Scientist: The target is a DUF3304 domain-containing protein from Duganella callida: MQHGMIRPWLSFVLLCLLCACGRAVPSRHNDGPVSLAIEGFNYTSRYIDSFSVNGQGGGDIYVSSRTSGGGGTVCCASYYPGSPNKTVRVRWQSGGCYFKEQSSLSKQMFDTLYLFYKEQDAPVEVLAASDPHYMEVHFYPDGSIKAAVTAEMSAPRLSLDEQREDLTHLPRCPNDRKPTTDVAGAEQR

The starting minibinder is: MREEYLEALKRFLAEKNPGFSPRFKVELFSRILDEIALVADDPDEFADLVEKAAEFVEEELDRRENEPFDYAEFLQAVLDRLAEELRR

In silico complex, binder last:
């Protein structure tokens, strides 16, 4: 009775439990994440060349129109319905300038593009009671950013009946020189 | 001449450029092609440098994976590698 079926059965049970534990925990967060399509809405007067949500790229966003937020649908942001984050970290191209420099290759003087980036924690409004599909990121003219989790893609939130000007013409950098890295990181929010 | 370079740019844009906006692809290649034209001695050297530039752009994209690009630093890295090739 001591050496028989109990000992081999216990070893088999322990091995199965170890396998189950290892598979259930690392590959799935507790609530099983949902992949949301990222959609950008650009109510500003300037083309946004790139943005990301918690490090996931959302692509570029043209200035919005009456019927379009200006962005494409890009996969994907992770979303945890059982423990939803109240904010997301948004990083985006916020502007740029041209400066003059001598090329290391041709030794000629060129105008070189310099891009500014900003980061902001944006509040997340959960609008989908069930079946979330989108992580929407809305860029407002006052510089604020708001995110929403939705089941259906929203229409543009601002009424844009008037012609909108795309101000993609970038200025000259101060003193026609490459900006310092402090300028790129100076603005939070 | 210019049409050949635009065709190379179109192929590059069509094949692989994860995380790189269409605007920056056009501006980047236009700048690189202009600079190569200033240093190449003949059409064969021009074509060789364009092929190397495309290779260096791909390698820099792979190093930077899905990050927003600092255009000036990216361009500088490619130009520095091309300059190194000319010294060899």
């Amino acid at each position: 009775m001591q050496h028989g079926m109990i000992r081999p059965w216990l070893s088999f049970v322990l091995l199965c439990l170890l396998c189950a534990c290892g598979r259930a925990v690392p590959s799935r967060h507790n609530d099983g994440p949902v992949s949301l399509a990222i959609e950008g809405f650009n109510y500003t007067s300037r083309y946004i060349d790139s943005f990301s949500v918690n490090g996931q790229g959302g692509g570029d966003i043209y200035v919005s129109s009456r019927t379009s937020g200006g962005g494409g649908t890009v996969c994907c942001a992770s979303y945890y319905p059982g423990s939803p984050n109240k904010t997301v970290r948004v990083r985006w191209q916020s502007g740029g300038c041209y400066f003059k420099e001598q090329s290391s290759l041709s030794k000629q003087m060129f105008d070189t593009l310099y891009l500014f980036y900003k980061e902001q924690d944006a509040p997340v409004e959960v609008l989908a009671a069930s079946d979330p599909h989108y992580m929407e990121v809305h860029f407002y003219p006052d510089g604020s950013i708001k995110a929403a989790v939705t089941a259906e893609m929203s229409a543009p939130r601002l009424s844009l009946d008037e012609q909108r000007e795309d101000l993609t013409h970038l200025p000259r950098c101060p003193n026609d020189r490459k900006p310092t890295t402090d300028v790129a990181g100076a603005e939070q929010r | 001449m210019r049409e050949e370079y635009l065709e190379a740019l179109k192929r590059f844009l069509a094949e692989k450029n994860p995380g790189f906006s269409p605007r920056f692809k056009v501006e980047l290649f236009s700048r690189i092609l202009d600079e190569i034209a200033l240093v190449a001695d003949d059409p064969d050297e021009f074509a060789d440098l364009v092929e190397k530039a495309a290779e260096f752009v791909e390698e820099e994209l792979d190093r930077r994976e899905n990050e927003p690009f600092d255009y000036a630093e990216f361009l500088q890295a490619v130009l520095d590698r091309l300059a190194e090739e000319l010294r060899r």

Colleague: All structures and outcomes here are computed predictions, not measurements.

Scientist: What happens with arginine 31 to glutamate and isoleucine 32 to phenylalanine? In binder helix 2, Arg31 touches target Phe110, Asp111 and Thr112; Ile32 has no steady contact.

Colleague: Predicted affinity is about unchanged, so the parent sequence stays. Glu31 only grazes the target, but the binder shifts and its Asp70 pairs with target Lys178, perhaps compensating.

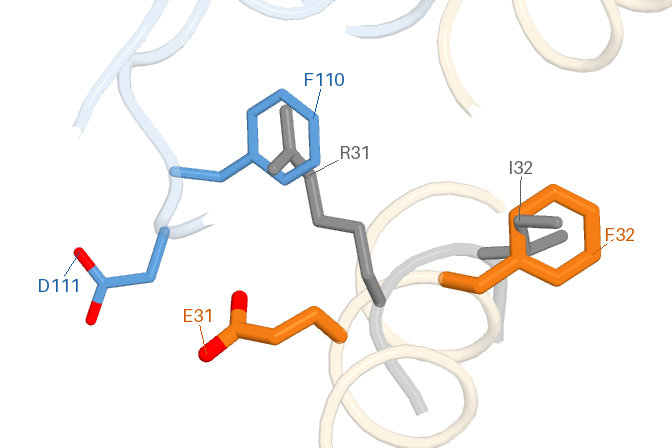
Arginine 31 to glutamate and isoleucine 32 to phenylalanine near target Phe110 and Asp111, with old side chains gray, new ones orange and target residues blue. Dashes in these pictures mark polar contacts in a single prediction; only those that persist from model to model count as bonds in the text.

Scientist: And glutamate 35 to leucine with leucine 75 to glutamine? Glu35 hydrogen-bonds to target Ser103 and Ser106; Leu75, in helix 4, brushes target Thr112.

Colleague: This is predicted to weaken binding sharply, leaving no reliable placement. Leucine's side chain cannot hydrogen-bond to the serines, though either edit could be responsible.

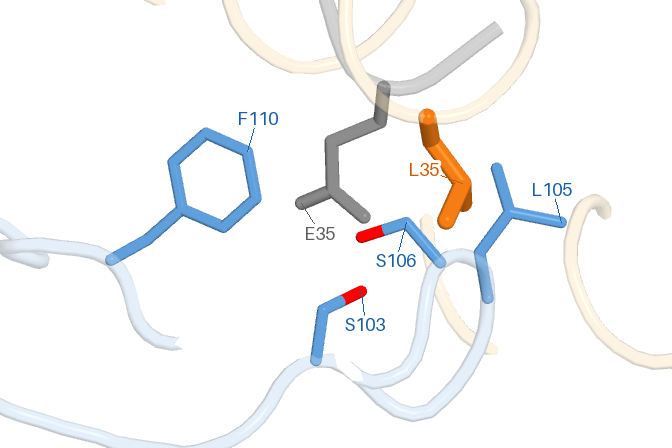
Glutamate 35 to leucine, overlaid on the parent pose by target Ser103 and Ser106.

Scientist: What about arginine 23 to histidine, phenylalanine 69 to leucine, aspartate 70 to tyrosine and glutamine 76 to glutamate? Arg23 touches target Tyr47, loop residues 69 and 70 meet target Tyr117, and Gln76 hydrogen-bonds to target Ser104.

Colleague: Predicted binding hardly changes, and nothing is kept. His23 still meets target Tyr47, Tyr70 rests on target Tyr117, and Glu76 pairs with target Lys178, apparently an even trade.

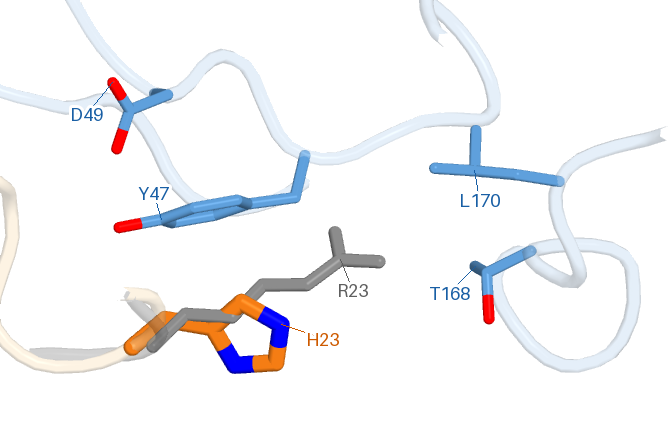
Arginine 23 to histidine near target Tyr47 and Asp49.

Scientist: Take phenylalanine 24 to arginine, glutamate 35 to glutamine, asparagine 66 to glycine and leucine 86 to alanine. Phe24 lies against target Asp49, Leu113 and Leu115, Glu35 holds the target serines, Asn66 is free, and Leu86 touches target Leu105.

Colleague: Together they are predicted to improve binding, and this becomes the parent sequence. Arg24 forms a salt bridge with target Asp49, Gln35 keeps both serine partners, and Ala86 loses contact. As the binder shifts, its Asp70 reaches target Lys178. The charge pairs plausibly help, but no edit is isolated.

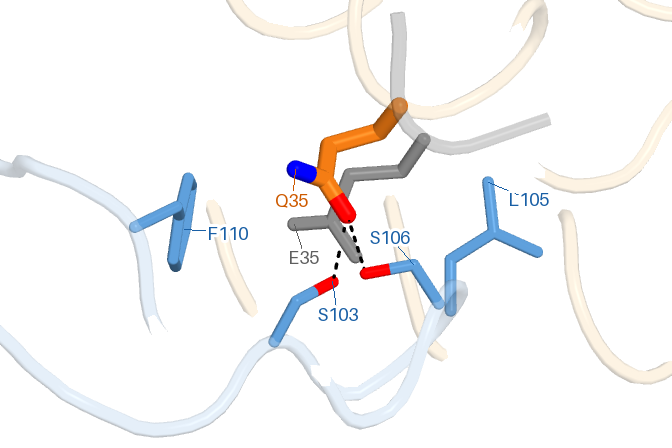
Glutamate 35 to glutamine beside target Ser103, Ser106 and Phe110.

Scientist: How about lysine 16 to arginine and glutamate 27 to leucine? Lys16 has no steady contact; Glu27 hydrogen-bonds to target Tyr98.

Colleague: Predicted affinity increases, and both edits enter the parent sequence. Arg16 stays off the target, while Leu27 settles against target Leu167 in a shifted pose. That hydrophobic pairing may be the reason, though Arg16 could act indirectly.

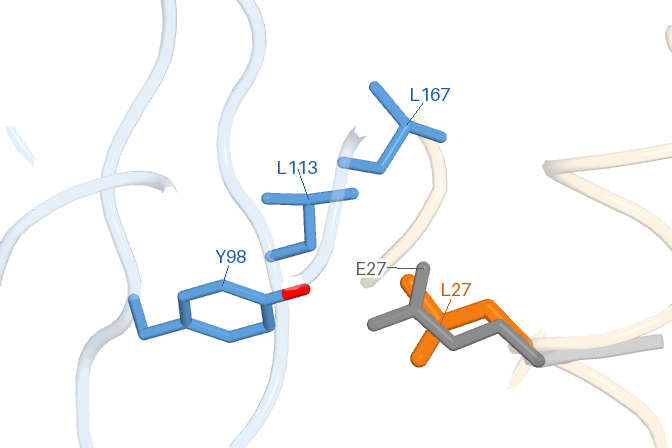
Glutamate 27 to leucine among target Tyr98, Leu113 and Leu167.

Scientist: Consider isoleucine 36 to valine, alanine 72 to asparagine, glutamine 76 to tyrosine and aspartate 80 to glutamate. Ile36 grazes target Leu105, Ala72 touches target Phe99 and Thr112, Gln76 bonds to target Glu101, Gln102 and Ser104, and Asp80 also bonds to that serine.

Colleague: These are expected to hurt considerably. Of those hydrogen-bond partners, Tyr76 keeps only target Glu101. Asn72 bonds to the backbone of target Leu113 but leaves Phe99, and the binder's Asp70 salt bridge disappears. Losing glutamine's network, supported by an amide that both donates and accepts, probably contributes.

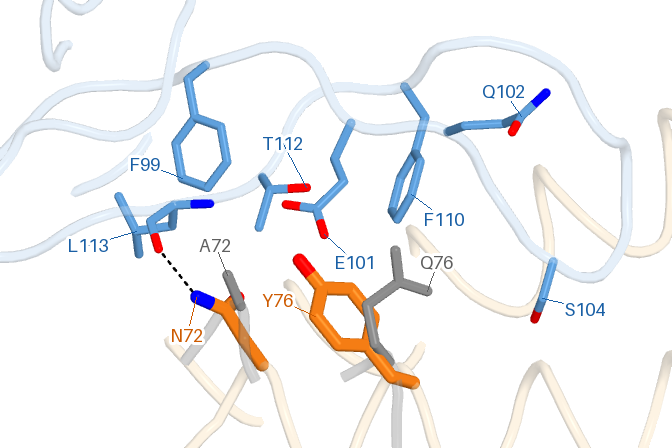
Glutamine 76 to tyrosine and alanine 72 to asparagine near target Phe99, Glu101 and Ser104.

Scientist: What of alanine 72 to arginine with leucine 79 to valine? Ala72 sits against target Phe99 and Thr112, Leu79 against target Leu105 and Phe110.

Colleague: Predicted affinity decreases steeply, with no dependable pose. Arginine may be too bulky there, or valine too short.

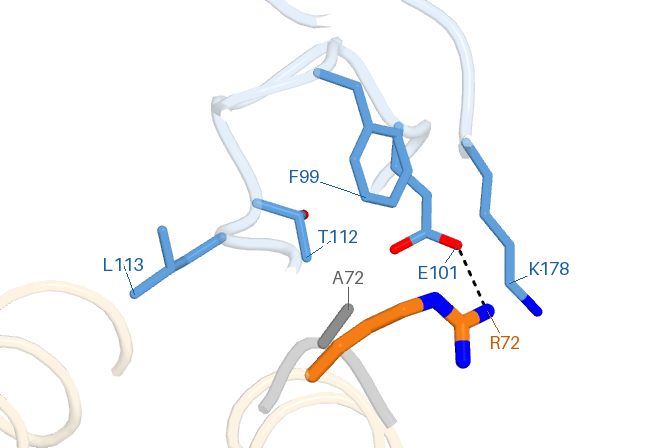
Alanine 72 to arginine near target Phe99 and Thr112.

Scientist: And leucine 27 to glutamate, glutamine 35 to tyrosine, leucine 38 to serine and tyrosine 71 to glutamate? Their target partners are, respectively, Leu167, the two serines, Ser106, and Thr112 with Leu113.

Colleague: The set is predicted to impair binding severely, and the placement becomes uncertain. Glu27 was tolerated earlier, so suspicion falls more on crowding the target serines or losing nonpolar packing at binder positions 38 and 71.

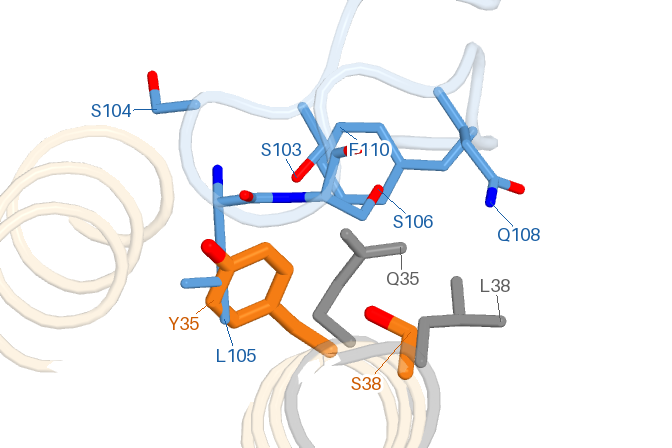
Glutamine 35 to tyrosine and leucine 38 to serine, overlaid on the parent pose by target Ser103, Ser106 and Phe110.

Scientist: What about leucine 27 to isoleucine and leucine 82 to isoleucine? They touch target Leu167 and Leu105, respectively.

Colleague: The pair is expected to hurt badly, and no convincing pose emerges. Isoleucine branches nearer the backbone, which may suit these helices less, but the contacts don't explain so large an effect.

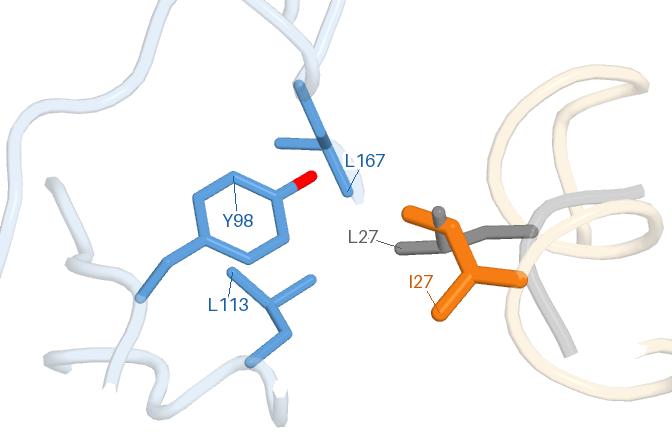
Leucine 27 to isoleucine near target Tyr98 and Leu167.

Scientist: Suppose we take aspartate 70 to glutamate and leucine 75 to glutamine. Asp70 pairs with target Lys178; Leu75 now rests on target Phe110.

Colleague: That is predicted to weaken binding. The salt bridge survives, and Gln75 still meets target Phe110 while adding a hydrogen bond to Thr112. Both variants carrying Gln75 fare poorly, suggesting that burying an amide here costs more than it returns.

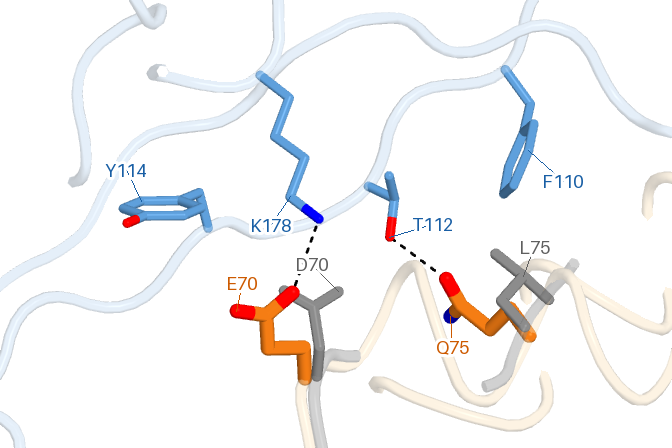
Aspartate 70 to glutamate and leucine 75 to glutamine near target Lys178, Phe110 and Thr112.

Scientist: How do arginine 24 to glutamine, serine 30 to asparagine, alanine 72 to isoleucine and glutamine 76 to glutamate fare? Arg24 pairs with target Asp49, Ser30 is free, Ala72 touches target Phe99, and Gln76 bonds around target Glu101.

Colleague: Predicted affinity decreases greatly, without a trustworthy pose. Gln24 cannot form a salt bridge, and Ile72 may crowd the target. Glu76 could repel target Glu101, although an earlier parent sequence tolerated it.

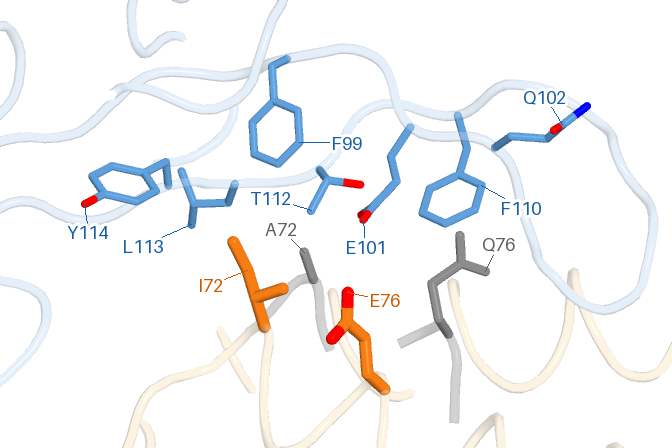
Glutamine 76 to glutamate and alanine 72 to isoleucine near target Phe99 and Glu101.

Scientist: And serine 21 to tyrosine, arginine 23 to methionine, isoleucine 36 to methionine and glutamine 76 to tyrosine? Ser21 hydrogen-bonds to target Tyr47 and Asp49, Arg23 lies against target Tyr47, Tyr62 and Leu167, Ile36 grazes target Leu105, and Gln76 holds its network.

Colleague: They are predicted to impair binding heavily, with no credible placement. Bulky rings replacing polar residues at binder positions 21 and 76 may disrupt both hydrogen-bonding sites.

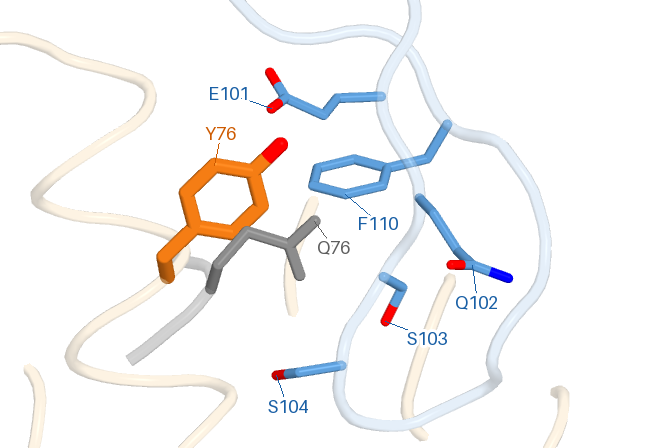
Glutamine 76 to tyrosine beside target Glu101, Gln102 and Ser104.

Scientist: What about leucine 79 to isoleucine and leucine 82 to valine? Both touch target Leu105, and Leu79 also meets target Phe110.

Colleague: Expect these to hurt a great deal. Those contacts persist, but binder Gln76 loses its bonds to target Glu101 and the Ser104 backbone. Branching near the backbone may change how helix 4 sits.

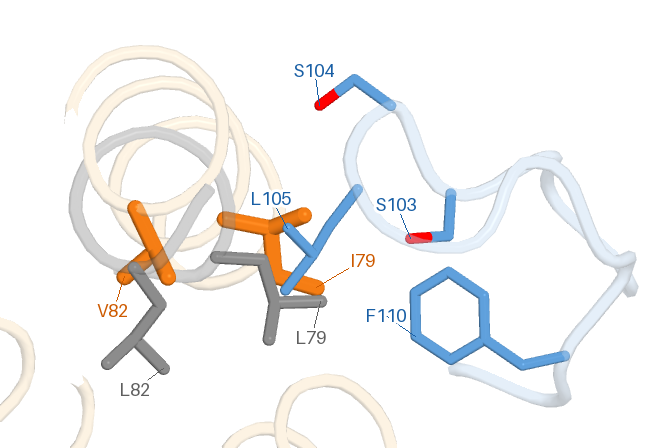
Leucine 79 to isoleucine and leucine 82 to valine near target Leu105 and Phe110.

Scientist: Take glutamine 76 to aspartate, leucine 79 to alanine, leucine 82 to alanine and alanine 83 to valine. Gln76 bonds around target Ser104; the others surround target Leu105.

Colleague: This is predicted to weaken binding drastically, leaving the pose unresolved. The alanines probably uncover target Leu105, and aspartate lacks glutamine's reach and hydrogen-bond donor.

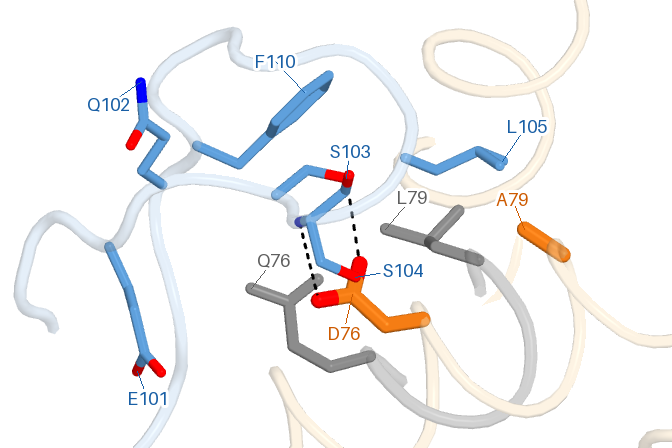
Glutamine 76 to aspartate and leucine 79 to alanine near target Glu101, Ser104 and Leu105.

Scientist: And serine 21 to arginine, arginine 23 to lysine, arginine 31 to asparagine and aspartate 80 to glutamate? Ser21 bonds to target Tyr47 and Asp49, Arg23 touches target Tyr47, Tyr62 and Leu167, Arg31 bonds to target Asp111's backbone, and Asp80 to target Ser104.

Colleague: Predicted affinity decreases. Arg21 lies against target Gly59 and Asp60, Lys23 keeps only the tyrosines, and Asn31 and Glu80 merely skim their partners. The lost hydrogen bonds probably add up.

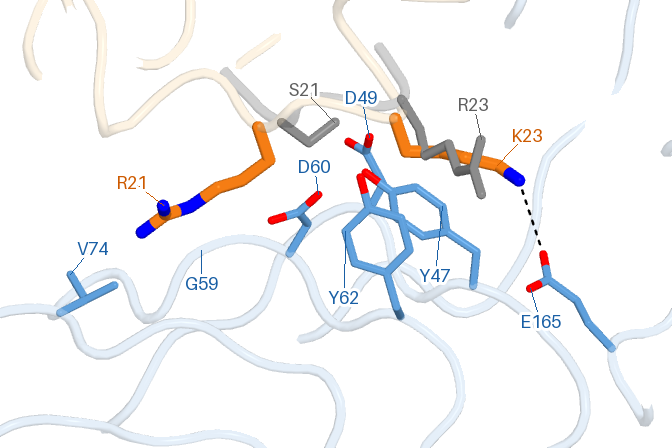
Arginine 23 to lysine and serine 21 to arginine near target Tyr47, Asp49, Asp60 and Tyr62.

Scientist: Which design comes out best overall?

Colleague: The parent sequence from the fifth trial, carrying Arg16, Arg24, Leu27, Gln35, Gly66 and Ala86. It has a confident modelled interface and is predicted to bind far better than the start: MREEYLEALKRFLAERNPGFSPRRKVLLFSRILDQIALVADDPDEFADLVEKAAEFVEEELDRREGEPFDYAEFLQAVLDRLAEEARR

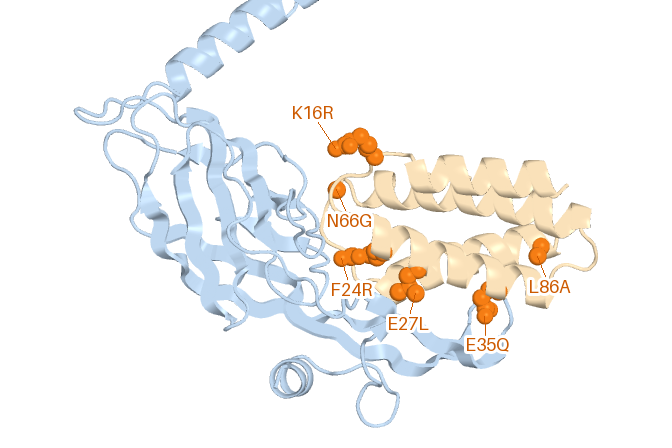
The final complex, with the target pale blue, the binder pale orange and changed side chains as orange spheres.

Scientist: What does this target want from a binder?

Colleague: The predictions favor polar anchors beside nonpolar packing, though grouped edits leave individual contributions uncertain. On the polar side, binder Ser21 and Arg24 engage target Asp49, Gln35 holds target Ser103 and Ser106, Gln76 spans target Glu101, Gln102 and Ser104, and an acid at position 70 meets target Lys178.

For packing, they favor binder leucines at 27 against target Leu167, at 75 and 79 against target Phe110, and at 79 and 82 around target Leu105, with a small alanine at 72. They disfavor enlarging binder residues 21 or 72, putting tyrosine at 35 or 76, making 75 polar, and exchanging those leucines for shorter or beta-branched side chains.